# Mutating a Minibinder Against a Rhizobium Toxin

The target was a toxin from Rhizobium, or possibly one domain of it. Its binding site spanned a helical face, an exposed strand near the N-terminus, and a patch of sheet with neighbouring loops.

Target sequence: MSYRLTRRAADNIREIYRRGTEIFGEAQAEAYHLHLEYVFELIADNPQISPERTEITPPARVHPAGSHLVIYRLKDNGDVIIIAVPNARADWQDNFG

The binder was a 63-residue miniprotein with three helices and a short strand.

Starting sequence: GMSAEDIIDAFLKNNLDQFNFKVDLARDESQTIEVPVSKKAKGKESKRTRFERLMRAVFKEED

Predicted structure:
């Protein structure tokens, strides 16, 4: 199987690429996204690599990727759903303006 | 510096009220974009191809 992205996660990934291109140029943005994709595949291959965080309801798992966090869930049927890819130091208000 | 766990703890502390995971996770799963895992095609797929597939999936074409 594969991993799935929520609309929120896809939006996060697009914004990371757009911002990275603006600040660092296309080559660096591509390199960063190759790393993100690597982490997504690592999670899909090893979905229990990060423990569940019970502070989140229902529990979700959180794994670092560069300056971002990957918030994901592993479903009982084995599906891996990436919920969000927030900046590790930004709060949600910065992400929405 | 802070450990990865400390960074995650701080992030969650600051953002839990805005994280609504309890509602709509089943609906969120029905509204997802699937991205194939390259391990089934390992050795045949370049980094460029994987990058392009991710970007194509997240940058849906507009008219």
């Amino acid at each position: 199987m594969s991993y799935r992205l929520t609309r929120r996660a896809a939006d996060n990934i697009r914004e990371i690429y757009r911002r990275g291109t603006e600040i660092f140029g296309e080559a660096q943005a591509e390199a960063y996204h190759l790393h993100l994709e690597y982490v997504f595949e690592l999670i899909a291959d090893n979905p229990q690599i990060s423990p569940e965080r019970t502070e989140i309801t229902p529990p979700a798992r959180v794994h670092p990727a560069g300056s971002h966090l990957v918030i994901y869930r592993l479903k009982d049927n084995g599906d891996v759903i990436i919920i969000a890819v927030p900046n590790a130091r930004a709060d949600w208000q910065d992400n929405f303006g | 510096g802070m450990s990865a766990e400390d960074i995650i703890d701080a992030f969650l502390k600051n953002n839990l009220d805005q994280f609504n995971f309890k509602v709509d996770l089943a609906r969120d799963e029905s509204q997802t974009i699937e991205v194939p895992v390259s391990k089934k095609a390992k050795g045949k797929e370049s980094k460029r191809t994987r990058f392009e597939r991710l970007m194509r999936a997240v940058f849906k074409e507009e008219d």

Every structure and outcome described here was computed, and none was measured. Each variant was made from, and compared with, the best design up to that point, called the baseline.

## Variant 1: N14R, S38P and E61A

Binder residues N14 in helix 1, S38 in a loop and E61 in helix 3 had no lasting contact with the target. Per the model, N14R, S38P and E61A probably left recognition of the target intact, and the starting design remained the baseline.

The new arginine hydrogen-bonded to the backbone of target A88 and lay against target R89. The alanine only grazed the target, and the proline found no partner. These added contacts brought no evident net benefit in this combination.

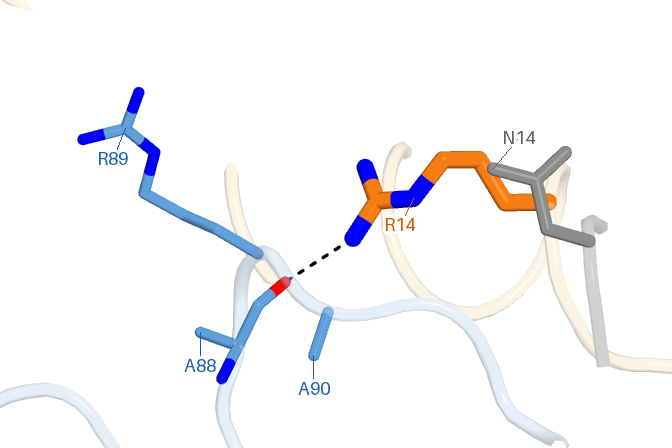
Binder N14R beside target A88, R89 and A90, with the old side chain gray, the new one orange and target residues blue. The close-ups each come from a single predicted structure, whose polar contacts are dashed; only those that persist from model to model count as bonds in the text.

## Variant 2: D28E, E61A and E62L

Binder loop residue D28 rested on target T6, while E61 and E62, at the end of helix 3, had no stable partners. Once D28E, E61A and E62L were made, the predicted interaction with the target was strengthened, and this variant became the baseline.

Binder E28 kept the T6 contact and formed a salt bridge with target R8. Binder L62 packed against target R7, A10, D11 and R14, with a backbone hydrogen bond to R7, while A61 made only slight contact. Leucine can cover both alanine and the hydrocarbon stems of charged residues, which may have helped, although this variant could not separate the three mutations.

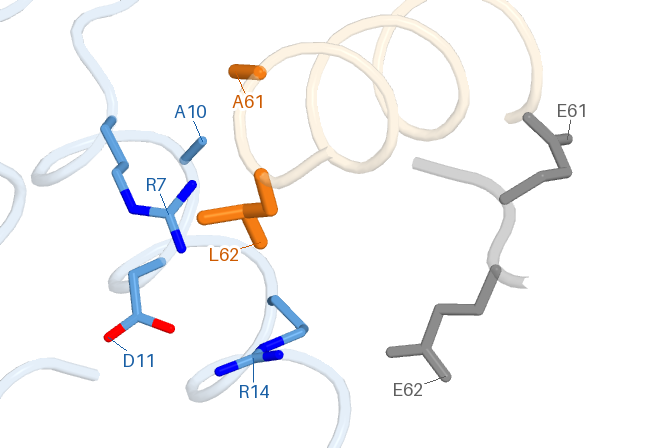
Binder E62L and E61A near target R7, A10, D11 and R14, with the old binder superimposed on the new pose.

## Variant 3: Q18K, K22A and L62E

Binder loop residue Q18 touched target W92 and Q93, K22 in helix 2 touched target T57, and L62 covered the patch around target A10. With Q18K, K22A and L62E swapped in, the design ended up a weaker binder in the prediction and was discarded.

Binder K18 paired with target D91 and still touched W92, and binder A22 made a backbone hydrogen bond to target R8. The glutamate at position 62 touched target R14 and formed a salt bridge with target R18, but gave up R7, A10 and D11. The new charge pairs apparently did not compensate for the lost packing.

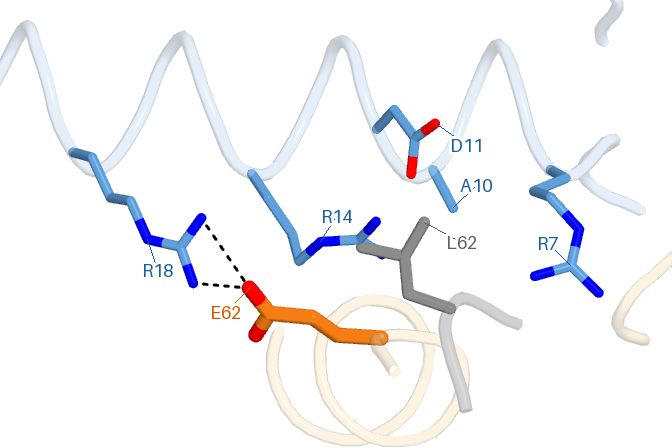
Binder L62E with target R7, A10, D11, R14 and R18.

## Variant 4: L62A

L62A alone shortened the binder leucine that lay across target R7, A10, D11 and R14. The variant was expected to show weaker binding than the baseline, so leucine stayed.

Alanine reached only target R14. Since it introduced no charge, the simplest inference was that this position needed a nonpolar side chain large enough to span the patch, which would also fit the result with glutamate.

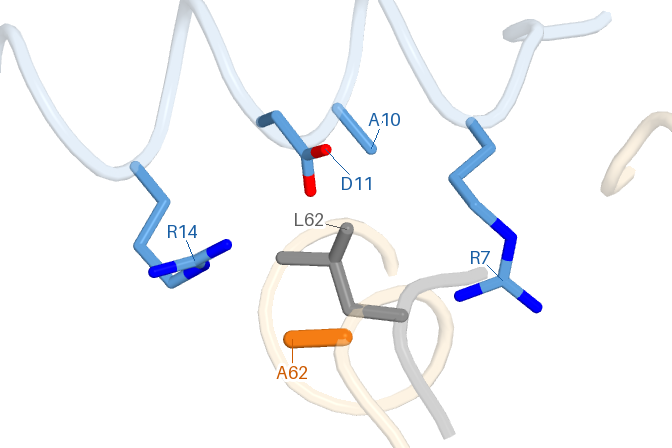
Binder L62A with target R7, A10, D11 and R14.

## Variant 5: Q18M, R50K and F51Y

Binder Q18 lay against target W92 and Q93. In helix 3, R50 hydrogen-bonded to the backbone of target L34 and paired with target E37, while F51 sat against target Y17, E30 and H33. Relative to the baseline, Q18M, R50K and F51Y lowered the computed affinity and were not kept.

Binder M18 and K50 only brushed the former partners. Y51 retained the ring's packing and added a hydrogen bond to target Y17, but binder M55 lost contact with that residue. Lysine lacks arginine's broad hydrogen-bonding group, a plausible cause of the decline, though any of the three mutations could have contributed.

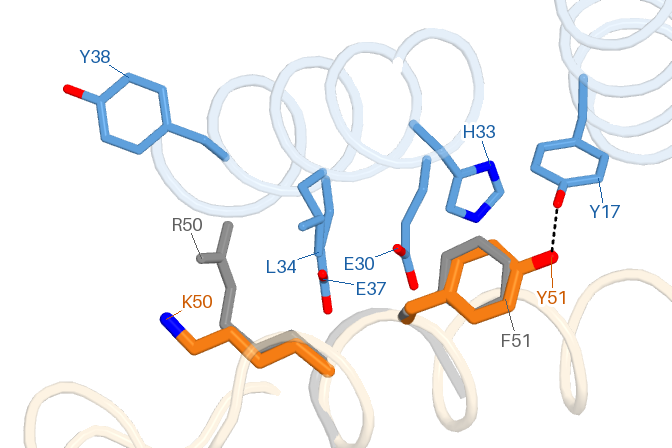
Binder F51Y and R50K among target Y17, E30, H33, L34, E37 and Y38.

## Variant 6: S30E and I33V

Binder loop residue S30 had no persistent target contact, and strand residue I33 was hydrogen-bonded, backbone to backbone, with target L5. S30E and I33V likely made the design a tighter binder, according to the model, and both were carried forward.

Valine, a good strand former, preserved the backbone pairing, and the new glutamate stayed free of the target. A salt bridge appeared elsewhere, between binder K42 and target E41, but contacts at the mutated positions did not explain the gain.

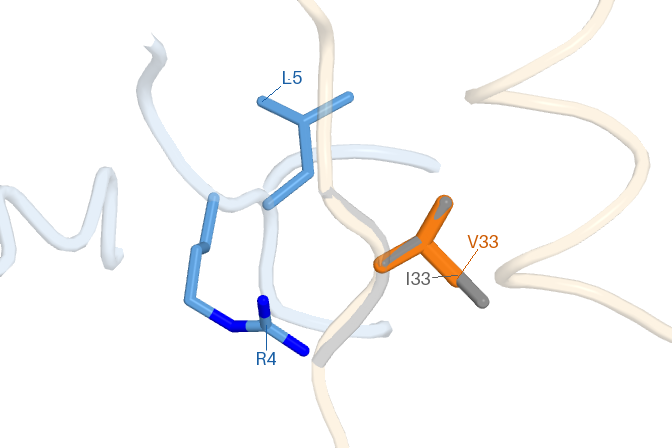
Binder I33V beside target R4 and L5.

## Variant 7: N14R

Binder N14, still without a steady partner, was now mutated on its own. Per the model, N14R probably enhanced recognition of the target, and it joined the baseline.

The arginine hydrogen-bonded to the target backbone at A88 and A90, lay along R89 and formed a salt bridge with D91. Neighbouring binder N15 gained a hydrogen bond to the backbone of target W92, while the K42 salt bridge disappeared. A long, positive hydrogen-bond donor seemed to suit this target loop. In variant 1 it had not engaged A90 or D91, so its benefit may have depended on the surrounding sequence.

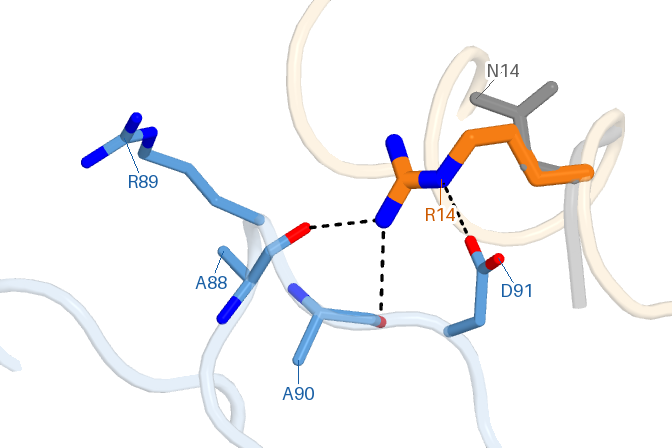
Binder N14R with target A88, R89, A90 and D91.

## Variant 8: N20E, D24T and K47D

In binder helix 2, N20 grazed target W92, and D24 formed a salt bridge with target R8 and a hydrogen bond to W92. K47 in helix 3 touched target L34. Once N20E, D24T and K47D were made, the modelled interaction was strengthened, giving a new baseline.

Binder T24 hydrogen-bonded to target R8 and packed against both R8 and W92, while E20 and D47 kept their predecessors' contacts. Elsewhere, binder L12 reached target E55 and binder E28 paired with target R73. The salt bridge at position 24 was evidently dispensable here, but the gain could not be assigned to one mutation.

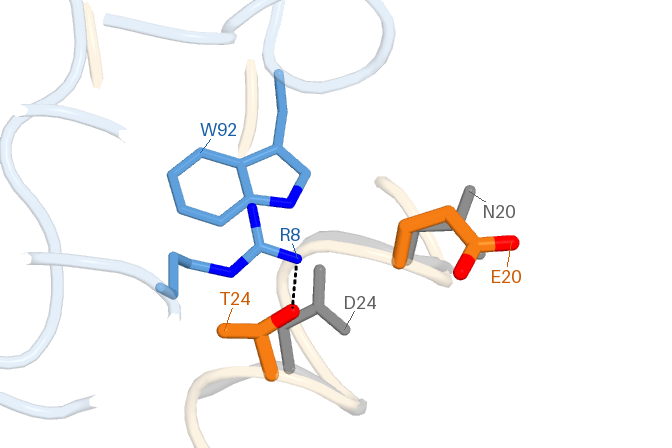
Binder D24T and N20E near target R8 and W92.

## Variant 9: L16A, E30G and V37P

All three positions lay in binder loops. L16 touched target E55 and I56, E30 had no regular partner, and V37 contacted target M1, S2, Y3 and E41, pairing its backbone with that of M1. The L16A, E30G and V37P variant was predicted to bind on par with the baseline, which was retained.

Binder A16 kept only target E55, and G30 remained unengaged. P37 still touched target M1 and S2 but lost the hydrogen bond, consistent with proline's lack of an amide hydrogen. The lost contacts were perhaps minor, or offset by new packing of binder F21 on target I71 and binder L25 on target W92.

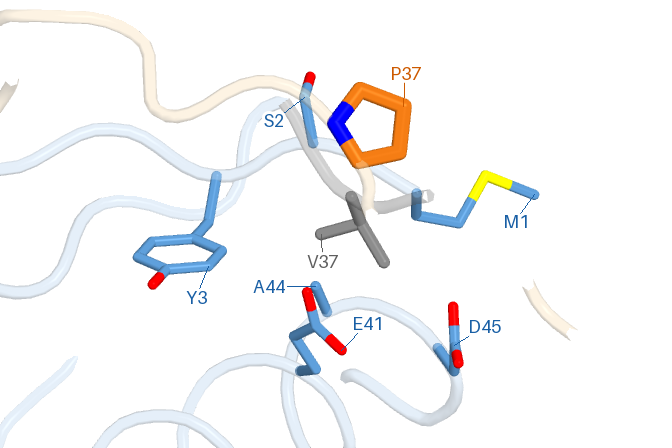
Binder V37P with target M1, S2, Y3, E41, A44 and D45.

## Variant 10: E5D and S38P

Neither binder E5 in helix 1 nor loop residue S38 held a contact with the target. With E5D and S38P swapped in, the design was computed to bind much like the baseline, and neither was adopted.

The replacements also stayed clear of the target, which probably explained why a shorter acid and a stiffer loop were tolerated.

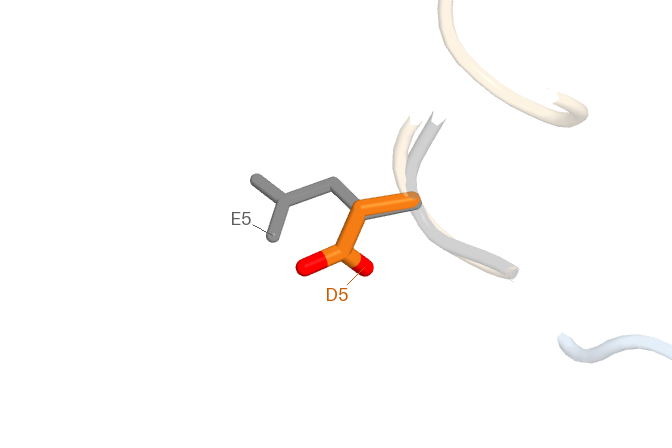
Binder E5D, with no target residue near enough to be drawn.

## Variant 11: Q18N, Q31R and V37P

In the binder's loops, Q18 by now had no stable contact, Q31 skimmed target L5, T6 and R7, and V37 lay against the target's N-terminus and E41. Q18N, Q31R and V37P kept predicted affinity near baseline and were not carried forward.

Binder N18 touched target W92 and hydrogen-bonded to target Q93. However, binder R31 brought positive charge near target R7, and P37 again lost the backbone hydrogen bond. Small gains and losses may have cancelled.

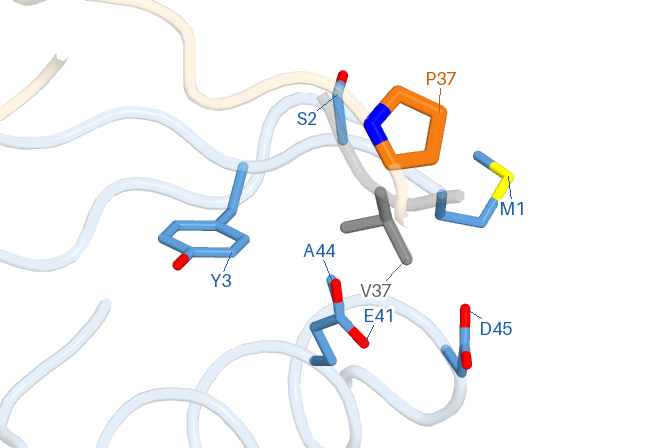
Binder V37P beside target M1, S2, Y3, E41, A44 and D45.

## Variant 12: T24W, E28Q and V35D

Binder T24 lay against target R8 and W92, and E28 now formed salt bridges with target R73 and K75. Strand residue V35 paired with the backbone of target Y3 and packed against Y3 and L5. In the model, T24W, E28Q and V35D likely made the design a far looser binder, and they were rejected.

The binder shifted on the target, none of the new residues held a contact, and helix 1 lost packing as well. Tryptophan may have been too bulky, glutamine removed a complementary charge, and aspartate put a charged, poor strand former at a nonpolar site. Their separate effects remained unknown.

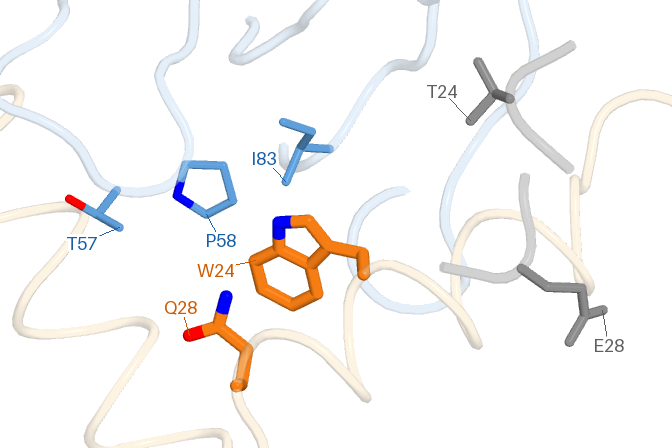
Binder T24W and E28Q with target T57, P58 and I83, the old binder superimposed on the new pose.

## Variant 13: L16A and E29N

Binder L16 rested on target E55 and I56, whereas loop residue E29 had no lasting partner in this baseline. Per the model, L16A and E29N probably left recognition intact, and the baseline stood.

Binder N29 was likewise unengaged. As in variant 9, the alanine lost target I56 while binder F21 gained target I71, suggesting that the leucine's bulk was not essential.

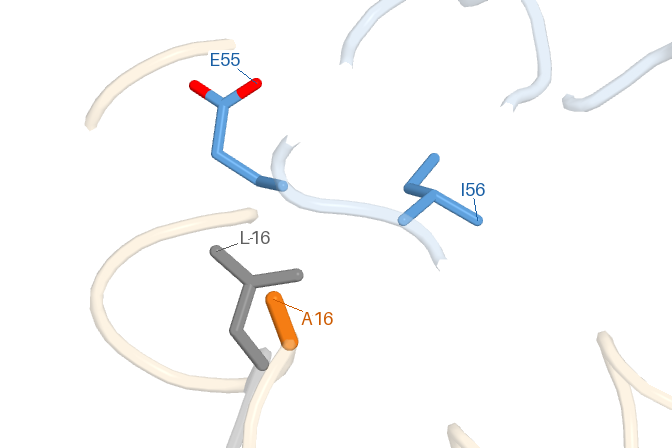
Binder L16A beside target E55 and I56.

## Variant 14: Q31R

Binder Q31 made only glancing contact with target L5, T6 and R7. Once Q31R was made, the predicted interaction was about as strong as before, so the baseline was unchanged.

Arginine touched the same residues just as lightly, as might be expected at the interface rim. Binder E28 lost its salt bridge with target R73 at no apparent cost.

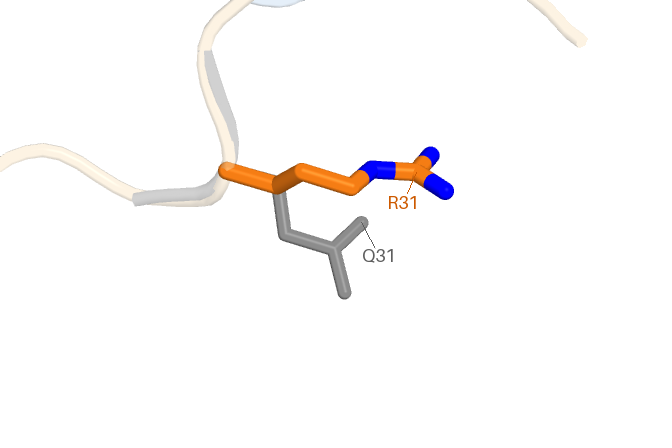
Binder Q31R, with no target residue close enough to be shown.

## Variant 15: E5D

E5D alone shortened a binder helix 1 side chain that had no steady target partner. The variant was expected to show binding on par with the baseline and was not retained.

Aspartate kept the charge and altered no contacts, in agreement with the tolerance seen in variant 10.

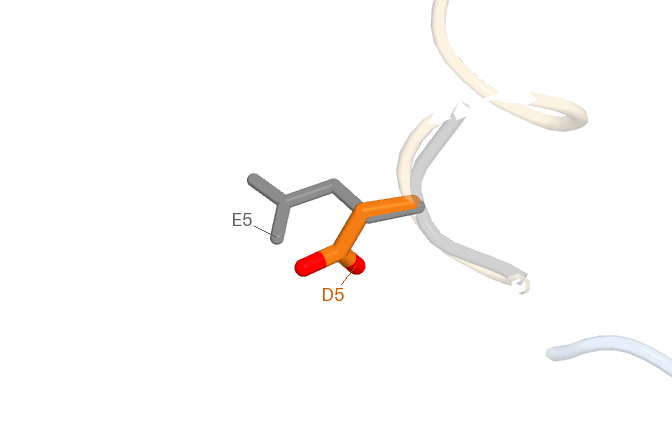
Binder E5D, with no target residue within drawing range.

## Variant 16: R14Y, R53D and V58F

Binder R14 engaged the target loop from A88 to D91. In helix 3, binder R53 paired with target E37 and E41, and V58 fitted against target A10 and I13. With R14Y, R53D and V58F swapped in, the design ended up a far weaker binder by prediction and was discarded.

The binder could not be placed reliably, so no new contacts could be read. Tyrosine could not supply arginine's salt bridge, aspartate would probably be repelled by the target glutamates, and phenylalanine may have overfilled the valine's site. None of these explanations was tested alone.

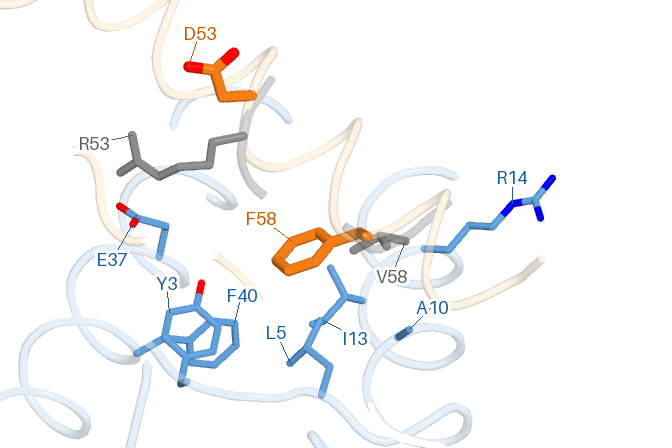
Binder V58F and R53D with target Y3, L5, A10, I13, R14, E37 and F40.

## The resulting design

The best design was variant 8, which carried N14R, N20E, D24T, D28E, S30E, I33V, K47D, E61A and E62L. It was predicted to be far better than the starting design, and its interface was modelled with confidence.

Final sequence: GMSAEDIIDAFLKRNLDQFEFKVTLAREEEQTVEVPVSKKAKGKESDRTRFERLMRAVFKALD

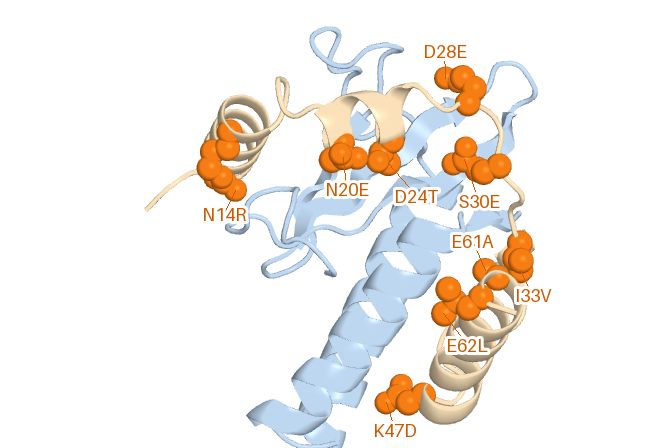
The whole final complex, with the target pale blue, the binder pale orange and side chains that differ from the start as orange spheres.

## What this target wants from a binder

On the target's helical face, the predictions favored nonpolar packing flanked by positive charge. Binder L62 covered the patch around target A10, where alanine fell short. Binder F51, L54, M55 and V58 extended the packed surface, while arginines at positions 50 and 53 met the acidic region of target E37 and E41.

Across the sheet and loops, binder I8, F11, L12 and L25 supplied hydrophobic contacts, though none was tested by mutation. Arginine at binder position 14 was favored for the target's A88 to D91 loop, and the best design placed a compact threonine at position 24 against target R8 and W92. Valines at binder positions 33 and 35 paired with the target's exposed strand. Binder positions 5, 16, 31, 37 and 38 tolerated the replacements tried.

The predictions argued against shrinking or charging binder L62. On the less direct evidence of combined mutations, they also argued against large aromatics at binder positions 24 and 58, aspartate at 35 and 53, and replacing the R50 and F51 pair, even with similar residues.